The target is a peptidase propeptide and YPEB domain-containing protein from Roseobacteraceae.

Target sequence: MYFRALAASAFIASPLLADASTRADELLKLIRDNGCQMTTAEADELLPKHNFTMDETRDIARAWAKAGLIEMNDFAGIKLSEKGCQGA

Starting nanobody, numbered sequentially along the chain: EVQLVESGGGLVKPGGSLRLSCAASGFLEDFYASAWFRQAPGKEREFVSAISRKGKIKYADSVKGRFTISRDNAKNSLYLQMNSLRAEDTAVYYCAASDIFIGYGYMDYWGQGTLVTVSS

Here is the predicted structure of the unmutated complex.
């Protein structure tokens, strides 16, 4: 039962239109799971493990900054804002 | 489009000083971070110094106490004052800036570099 219901819902949406937002959601989850922050050292380890390129990560983070999902953290890497840290 | 142009490199004897400049086509105060990196022949590019949008400064341990980073927002320029130069400071020095800071290896914009040679 679980297999049929989930697959039917996914087939209605065009997967090609969702690819970039899917990657952003994956990165957001990764950082949320890491305590809503990712230091430079953690980024050097975690991003390649999950196949995130530098360009992709910068584009996603830049969009998050415009949406208020990232706080300025000087040189300490990425820190999610309260809005970015909380689930939707 | 952001362009960064370094200048001020040259040949200097050990113990000498040089001041590097980086002219930007965009406003440096609008970047999350502005930084200097260097690369010696056959080595990886390494971090030298950075200044954040809020004015926080960081130095690599190898240059702390000898180098001073500064930013002049009116002239839209980044500077590196290098004192007590040593042979190991010989490298091409790069100016870099980023709209967002993930880490020092993830800077968005880079200059073409200026050569500093410290030799007897």
């Amino acid at each position: 039962m679980y297999f049929r219901a989930l697959a039917a819902s996914a087939f209605i949406a065009s997967p090609l239109l969702a690819d970039a937002s899917t990657r952003a959601d994956e990165l957001l989850k990764l950082i949320r799971d890491n305590g809503c922050q990712m230091t430079t050292a953690e980024a050097d380890e975690l991003l390649p493990k999950h196949n995130f390129t530098m360009d992709e990560t910068r584009d996603i983070a830049r969009a998050w900054a415009k949406a208020g999902l990232i706080e300025m953290n000087d040189f300490a890497g990425i820190k999610l804002s309260e809005k970015g840290c909380q689930g939707a | 489009e952001v362009q960064l142009v370094e200048s001020g490199g040259g040949l200097v004897k050990p113990g000498g000083s040089l001041r590097l400049s980086c002219a930007a086509s965009g406003f440096l105060e609008d970047f999350y971070a502005s930084a200097w990196f260097r690369q010696a022949p056959g080595k990886e590019r390494e971090f030298v110094s950075a200044i954040s949008r809020k004015g926080k400064i960081k130095y690599a341990d190898s240059v702390k106490g000898r180098f001073t980073i500064s930013r002049d927002n009116a002239k839209n320029s980044l500077y590196l004052q290098m004192n007590s130069l040593r042979a190991e400071d010989t490298a091409v020095y790069y100016c870099a800036a980023s709209d967002i800071f993930i880490g020092y290896g993830y800077m968005d914009y880079w200059g073409q570099g200026t050569l500093v040679t410290v030799s007897s």

All structures and binding changes described here are computational predictions, not experimental observations.

The first variant is K54->R/I100->V/F101->Y. In the starting design, CDR2 residue K54 grazes target M72 and D74. In CDR3, I100 lies loosely by target R58, A61, A65 and I70, and F101 rests against target F75. The combination is predicted to be neutral, so the starting design remains the current lead. The variant cannot be placed reliably on the target, but each substitution conserves side-chain character, which may explain the tolerance.

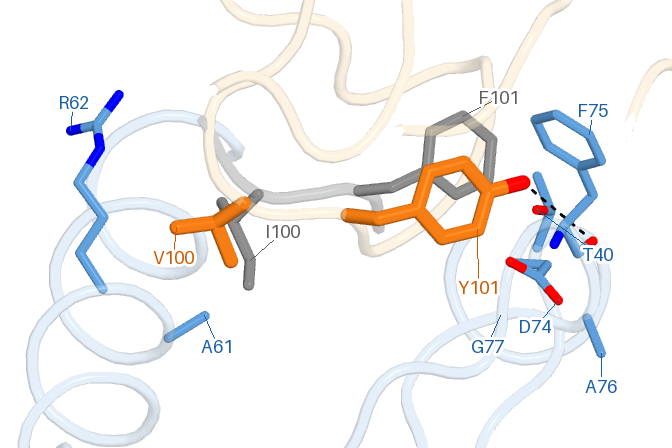
F101->Y and I100->V near target T40, A61, R62 and F75, with old side chains gray, new ones orange and target residues blue. Throughout, dashed lines are the polar contacts of just the one model drawn; a bond that most other predictions lack is treated as absent in the text.

I100->V/D108->Y shortens the same loosely held isoleucine and replaces a CDR3 aspartate that forms salt bridges with target R58 and R62. It ranks level with the current lead and is not kept. V100 meets target A61, R62 and I70, Y108 lies against both arginines, and binder Y108 and Y109 hydrogen-bond to R62. These contacts plausibly compensate for the lost charge pairing.

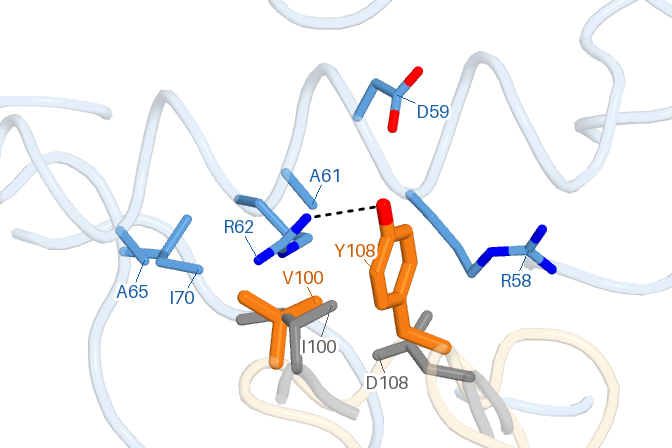
I100->V and D108->Y beside target R58, A61, R62 and I70.

A33->Y/F101->S changes two neighbors of target F75: A33 in CDR1, which only just reaches it, and F101, which sits against it. The pair is predicted to be deleterious. The new contacts are uncertain; losing the ring at 101 or crowding position 33 could each be responsible.

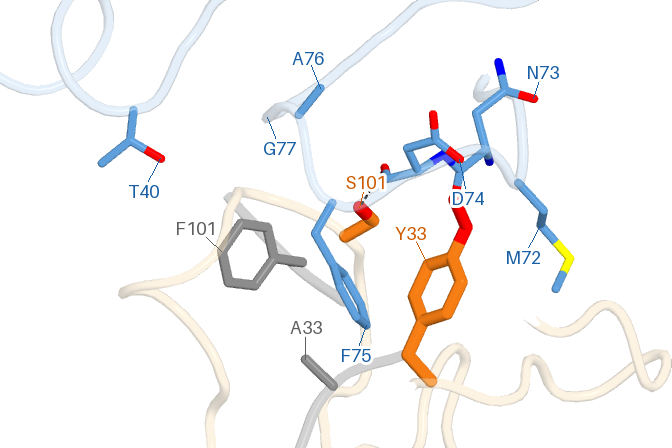
F101->S and A33->Y with target T40, D74 and F75.

In I57->T/I100->V/I102->L, binder I57 starts out brushing target F75, and I100 is similarly peripheral. I102 is more engaged, contacting target T57, R58 and I78 while its backbone hydrogen-bonds to target T40. The substitutions are predicted to be tolerated, without displacing the current lead. No dependable structure emerges, though leucine may preserve enough of the hydrophobic bulk at 102.

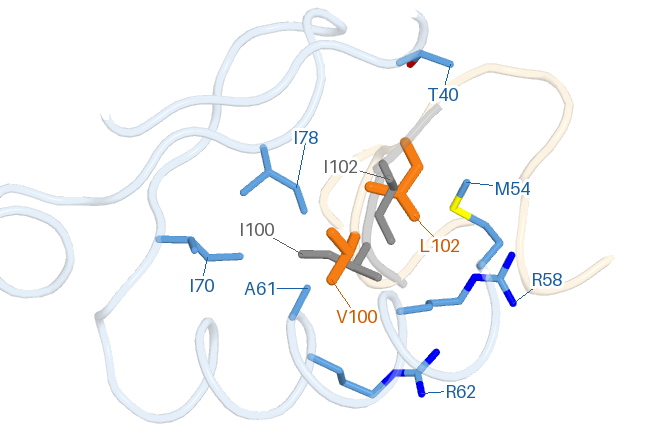
I102->L and I100->V among target T40, R58, A61 and I78.

Next comes Y32->I/I51->S/K56->F. Y32 in CDR1 lies against target M72 and D74 and hydrogen-bonds to the backbone of N73 and D74. In CDR2, I51 skims target F75, and K56 contacts both D74 and F75. This variant scores below the current lead, and its binding geometry is unresolved. Isoleucine cannot make tyrosine's side-chain hydrogen bonds, and phenylalanine removes a positive charge beside an acidic residue, so either may contribute, as may the smaller side chain at 51.

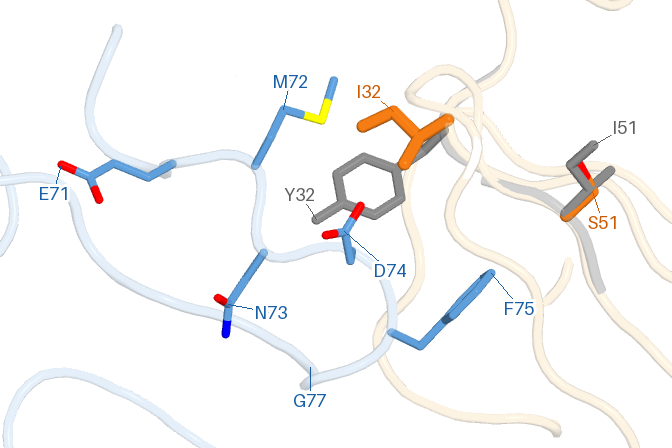
Y32->I and I51->S, overlaid on the earlier design's pose, near target M72, N73, D74 and F75.

D99->E/I100->V lengthens the CDR3 acid that pairs with target R62 and trims its lightly engaged neighbor. The predicted effect is neutral, and neither substitution is adopted here. E99 keeps the salt bridge and also lies along R62, V100 touches target A61, and binder Y106 gains contact with target T57. Either acid appears able to reach the arginine.

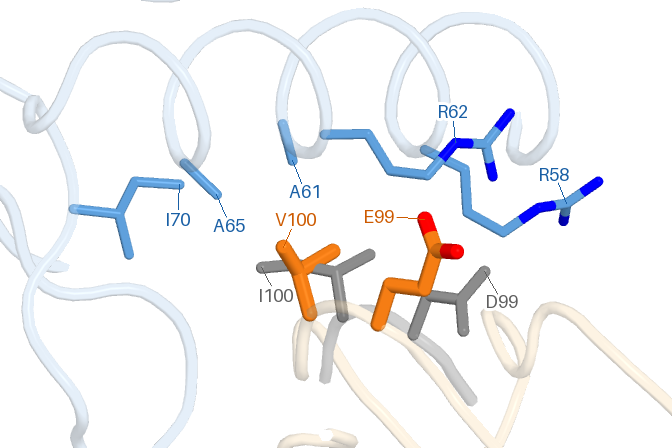
I100->V and D99->E facing target R58, A61 and R62.

K54->R/D108->Y replaces the lysine at the edge of target M72 and D74, together with the aspartate paired with target R58 and R62. The variant ranks higher and becomes the current lead, carrying both substitutions forward. Binder R54 now rests on M72 and forms a salt bridge with D74, while Y108 lies against target R58. Binder S52 also closes in on D74, and I102 loses contact with target R58. Arginine's reach and broad charged group may suit this acidic loop. Each substitution appeared earlier in a neutral variant containing I100->V, however, so neither can take the credit alone.

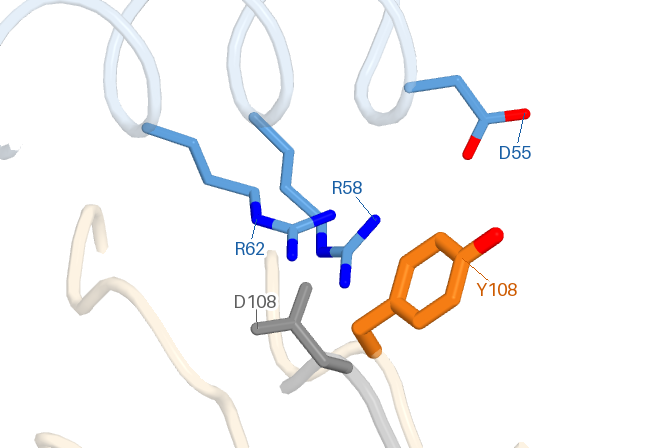
D108->Y alongside target D55, R58 and R62.

On this background, F101->Y/I102->L alters the ring touching target T40 and F75 and the isoleucine touching target T57 and I78. Together they are predicted to be damaging. There is no trustworthy pose to explain why. Both occurred separately in neutral variants, so their effects may depend on the surrounding residues.

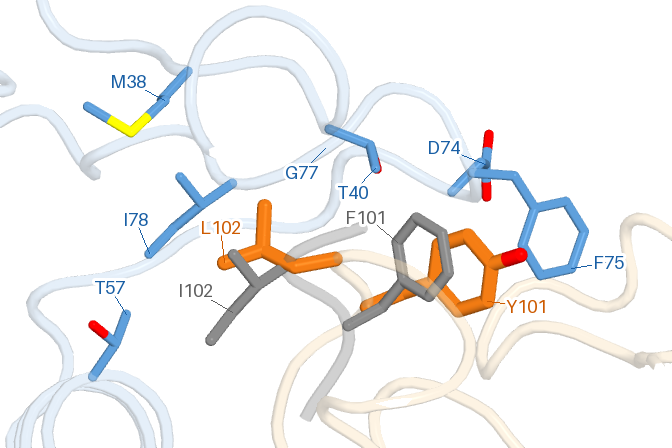
I102->L and F101->Y near target T40, T57, F75 and I78.

F101->H/Y106->F/Y108->F exchanges three CDR3 rings. F101 contacts target T40 and F75, Y106 contacts target L47 and M54, and Y108 contacts target R58. The result ranks lower than the current lead. With the new interface undetermined, a more polar ring at 101 and the loss of the tyrosine hydroxyls are both possible causes.

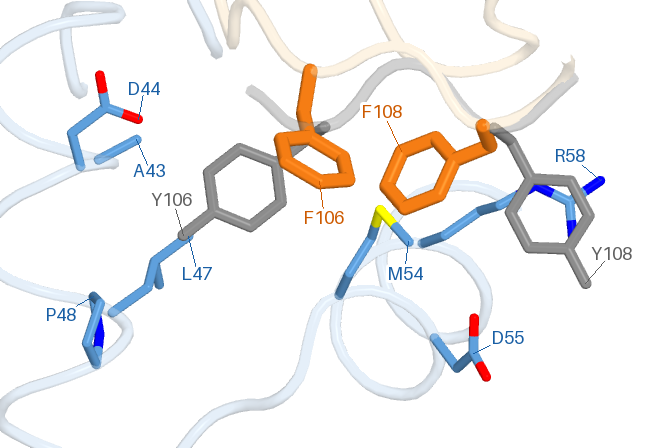
Y106->F and Y108->F, superimposed on the earlier design's pose, by target L47, M54 and R58.

A33->L/F101->M/Y108->W involves the alanine just within reach of target F75, the phenylalanine against T40 and F75, and the tyrosine on target R58. It is predicted to be deleterious, and its placement is uncertain. Flexible methionine may be a poor stand-in for a flat ring, although the larger residues at 33 and 108 cannot be excluded.

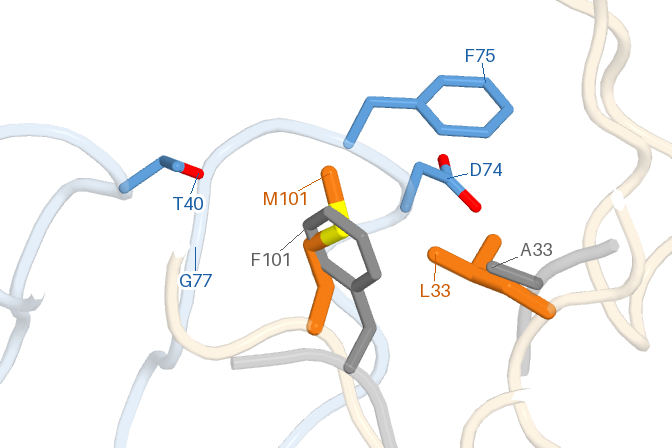
F101->M and A33->L around target T40, D74, F75 and G77.

R53->K/Y104->R changes a CDR2 arginine lying on target M72 and a CDR3 tyrosine lying on target F75. The pair scores below the current lead. No new contacts can be assigned with confidence, but trading an aromatic neighbor of F75 for a charged chain is a plausible cost.

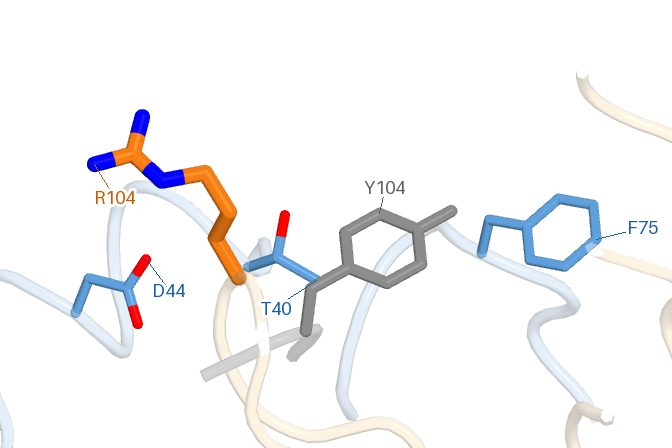
Y104->R with target T40, D44 and F75.

In I51->V/M107->L/Y108->H, the outgoing I51 grazes target F75, M107 has no consistent partner, and Y108 leans on target R58. This combination is predicted to be damaging and yields no reliable pose. Histidine may offer the arginine less surface than tyrosine does, or the other substitutions may disturb the shape of the binder's loops.

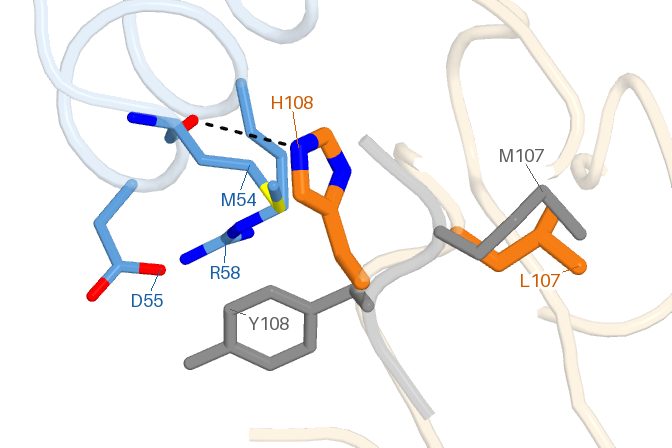
Y108->H and M107->L near target M54, D55 and R58.

S52->N/G103->S enlarges two small residues. S52 hydrogen-bonds to target D74 and touches D74 and F75, while G103 sits at the fringe of target T40. The variant ranks about the same as the current lead and is not retained. N52 keeps the hydrogen bond and contacts target M72 and F75; S103 meets T40 and hydrogen-bonds to target D44. Binder Y32 gains bonds to the target's N73 and D74 backbone and F101 reaches target G77, but I102 loses target I78. The added hydrogen bonds may only repay the cost of taking polar groups out of water.

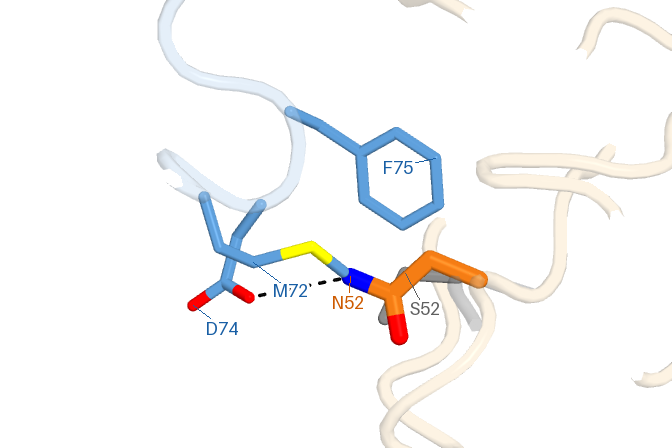
S52->N beside target M72, D74 and F75.

I100->V/Y104->R replaces an isoleucine that, in the current lead, contacts target A61 and R62, and the tyrosine next to target F75. It ranks lower, with no well-defined structure. Y104->R is the likelier cause, since both variants containing it fall behind whereas several with I100->V are neutral.

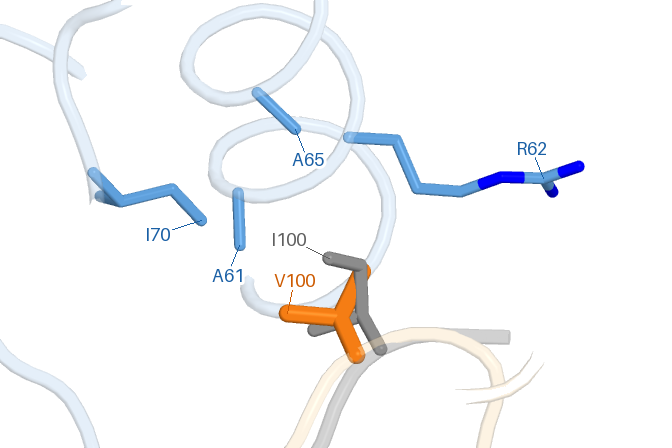
I100->V opposite target A61, R62, A65 and I70.

R54->Y/M107->L exchanges the binder arginine that covers target M72 and pairs with D74, plus a methionine without a steady contact. The variant scores far below the current lead. Its contacts cannot be established, but tyrosine cannot form that salt bridge, suggesting that positive charge is useful at binder position 54. M107->L also appeared in an earlier deleterious variant and may share the blame.

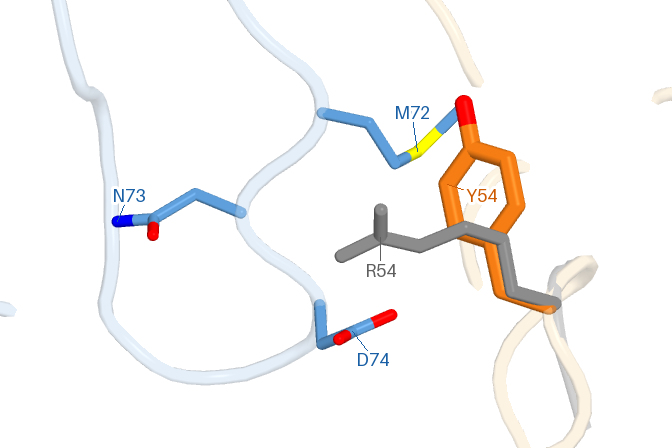
R54->Y, laid onto the earlier design's pose, near target M72, N73 and D74.

A33->I/D99->E/F101->Y changes the alanine skimming target F75, the aspartate now paired with target R58 and R62, and the phenylalanine against target T40 and F75. It is predicted to be strongly beneficial, and all three substitutions enter the current lead. I33 presses against F75, and E99 lies along R62 and retains that salt bridge. Y101 contacts target F75 and G77 and makes a backbone-to-backbone hydrogen bond with target I78. Binder Y32 gains contact with target N73 and bonds to the N73 and D74 backbone, while I102 loses target T57.

A reasonable inference is that isoleucine fills space beside F75 and the binder seats more closely along this target loop. A33->I is never tested alone, though. D99->E and F101->Y brought no gain in earlier combinations, and variants with leucine or tyrosine at 33 fell behind while also lacking the ring at 101.

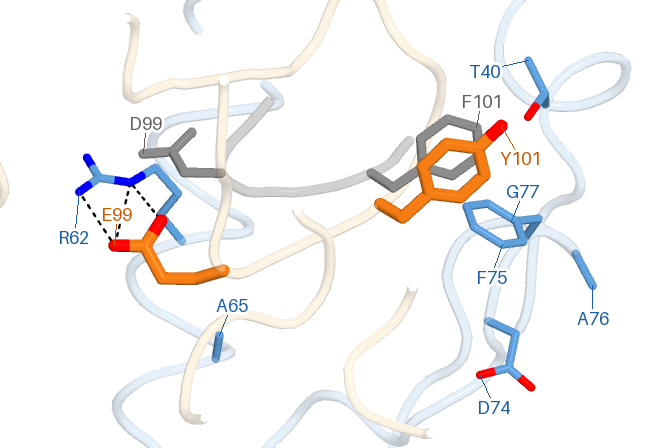
F101->Y and D99->E with target T40, R62, F75 and G77.

A50->L/I100->V enlarges a CDR2 alanine already touching target F75 and shortens the isoleucine on target A61 and R62. The pair is predicted to be severely damaging. Both new residues keep those partners, but binder Y101 loses target G77, a small change for so large a drop. Given the earlier tolerance of valine at 100, crowding by leucine around F75 is the more likely explanation.

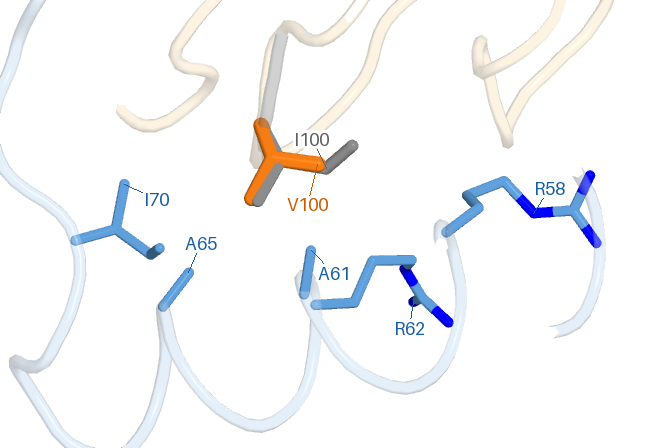
I100->V next to target R58, A61, R62 and I70.

I51->L/Y106->L/Y108->W replaces a marginal neighbor of target F75 and two tyrosines: Y106 spans target M54, T57 and R58, and Y108 covers target R58 and R62. The variant ranks far lower than the current lead. L51 stays marginal, L106 retains only M54, and W108 has no stable contact. Binder Y32 loses its contact with target N73 and its hydrogen bonds to the N73 and D74 backbone. New contacts from Y32 to target I70 and from I100 to target I78 apparently do not compensate. Losing contact with the target helix may shift the binder enough to disturb its hold on the loop as well.

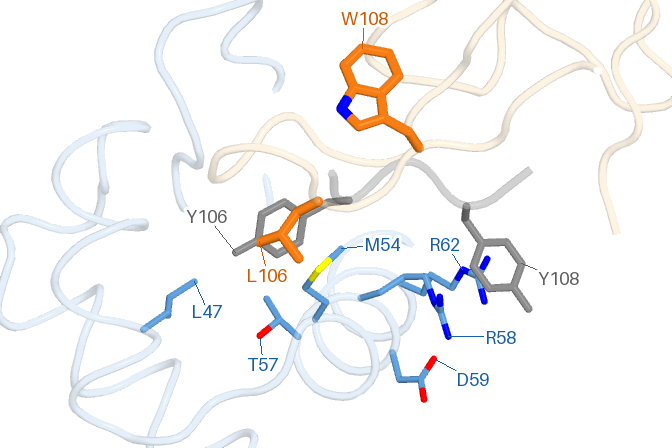
Y106->L and Y108->W along target M54, T57, R58 and R62.

The best design overall carries A33->I/K54->R/D99->E/F101->Y/D108->Y. It ranks far higher than the starting nanobody, and its interface is predicted with confidence.

Final sequence: EVQLVESGGGLVKPGGSLRLSCAASGFLEDFYISAWFRQAPGKEREFVSAISRRGKIKYADSVKGRFTISRDNAKNSLYLQMNSLRAEDTAVYYCAASEIYIGYGYMYYWGQGTLVTVSS

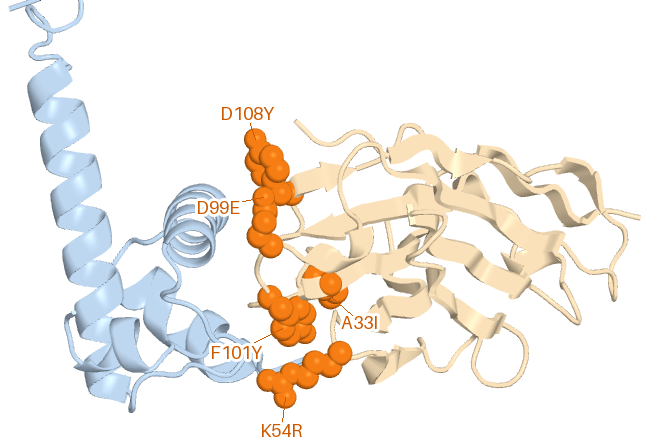
The final complex, with the target pale blue, the binder pale orange and side chains that differ from the start as orange spheres.

The predictions favor a binder that surrounds target F75 with closely fitted side chains and hydrogen-bonds to the nearby backbone. Binder I33, A50 and Y101 provide nonpolar surface, with S52, K56 and K58 alongside. Tyrosine at 32 bonds to the target's N73 and D74 backbone, and the binder's main chain at 101 and 102 bonds to target I78 and T40, respectively. A small polar residue at 52 suits target D74. Arginines at binder positions 53 and 54 cover target M72, although the R54 salt bridge is not evident in the final model.

Along the target helix, the predictions favor an acid at binder position 99 to pair with target R62, a branched hydrophobic residue at 100 beside target A61, and tyrosines at 106 and 108 across target M54, T57, R58 and R62. They disfavor variants that put serine, histidine or methionine at 101, leucine at 50 or 107, arginine at 104 or tyrosine at 54, or that replace the tyrosines at 32, 106 or 108. Every variant combines substitutions, so these preferences are best supported in the combinations tried.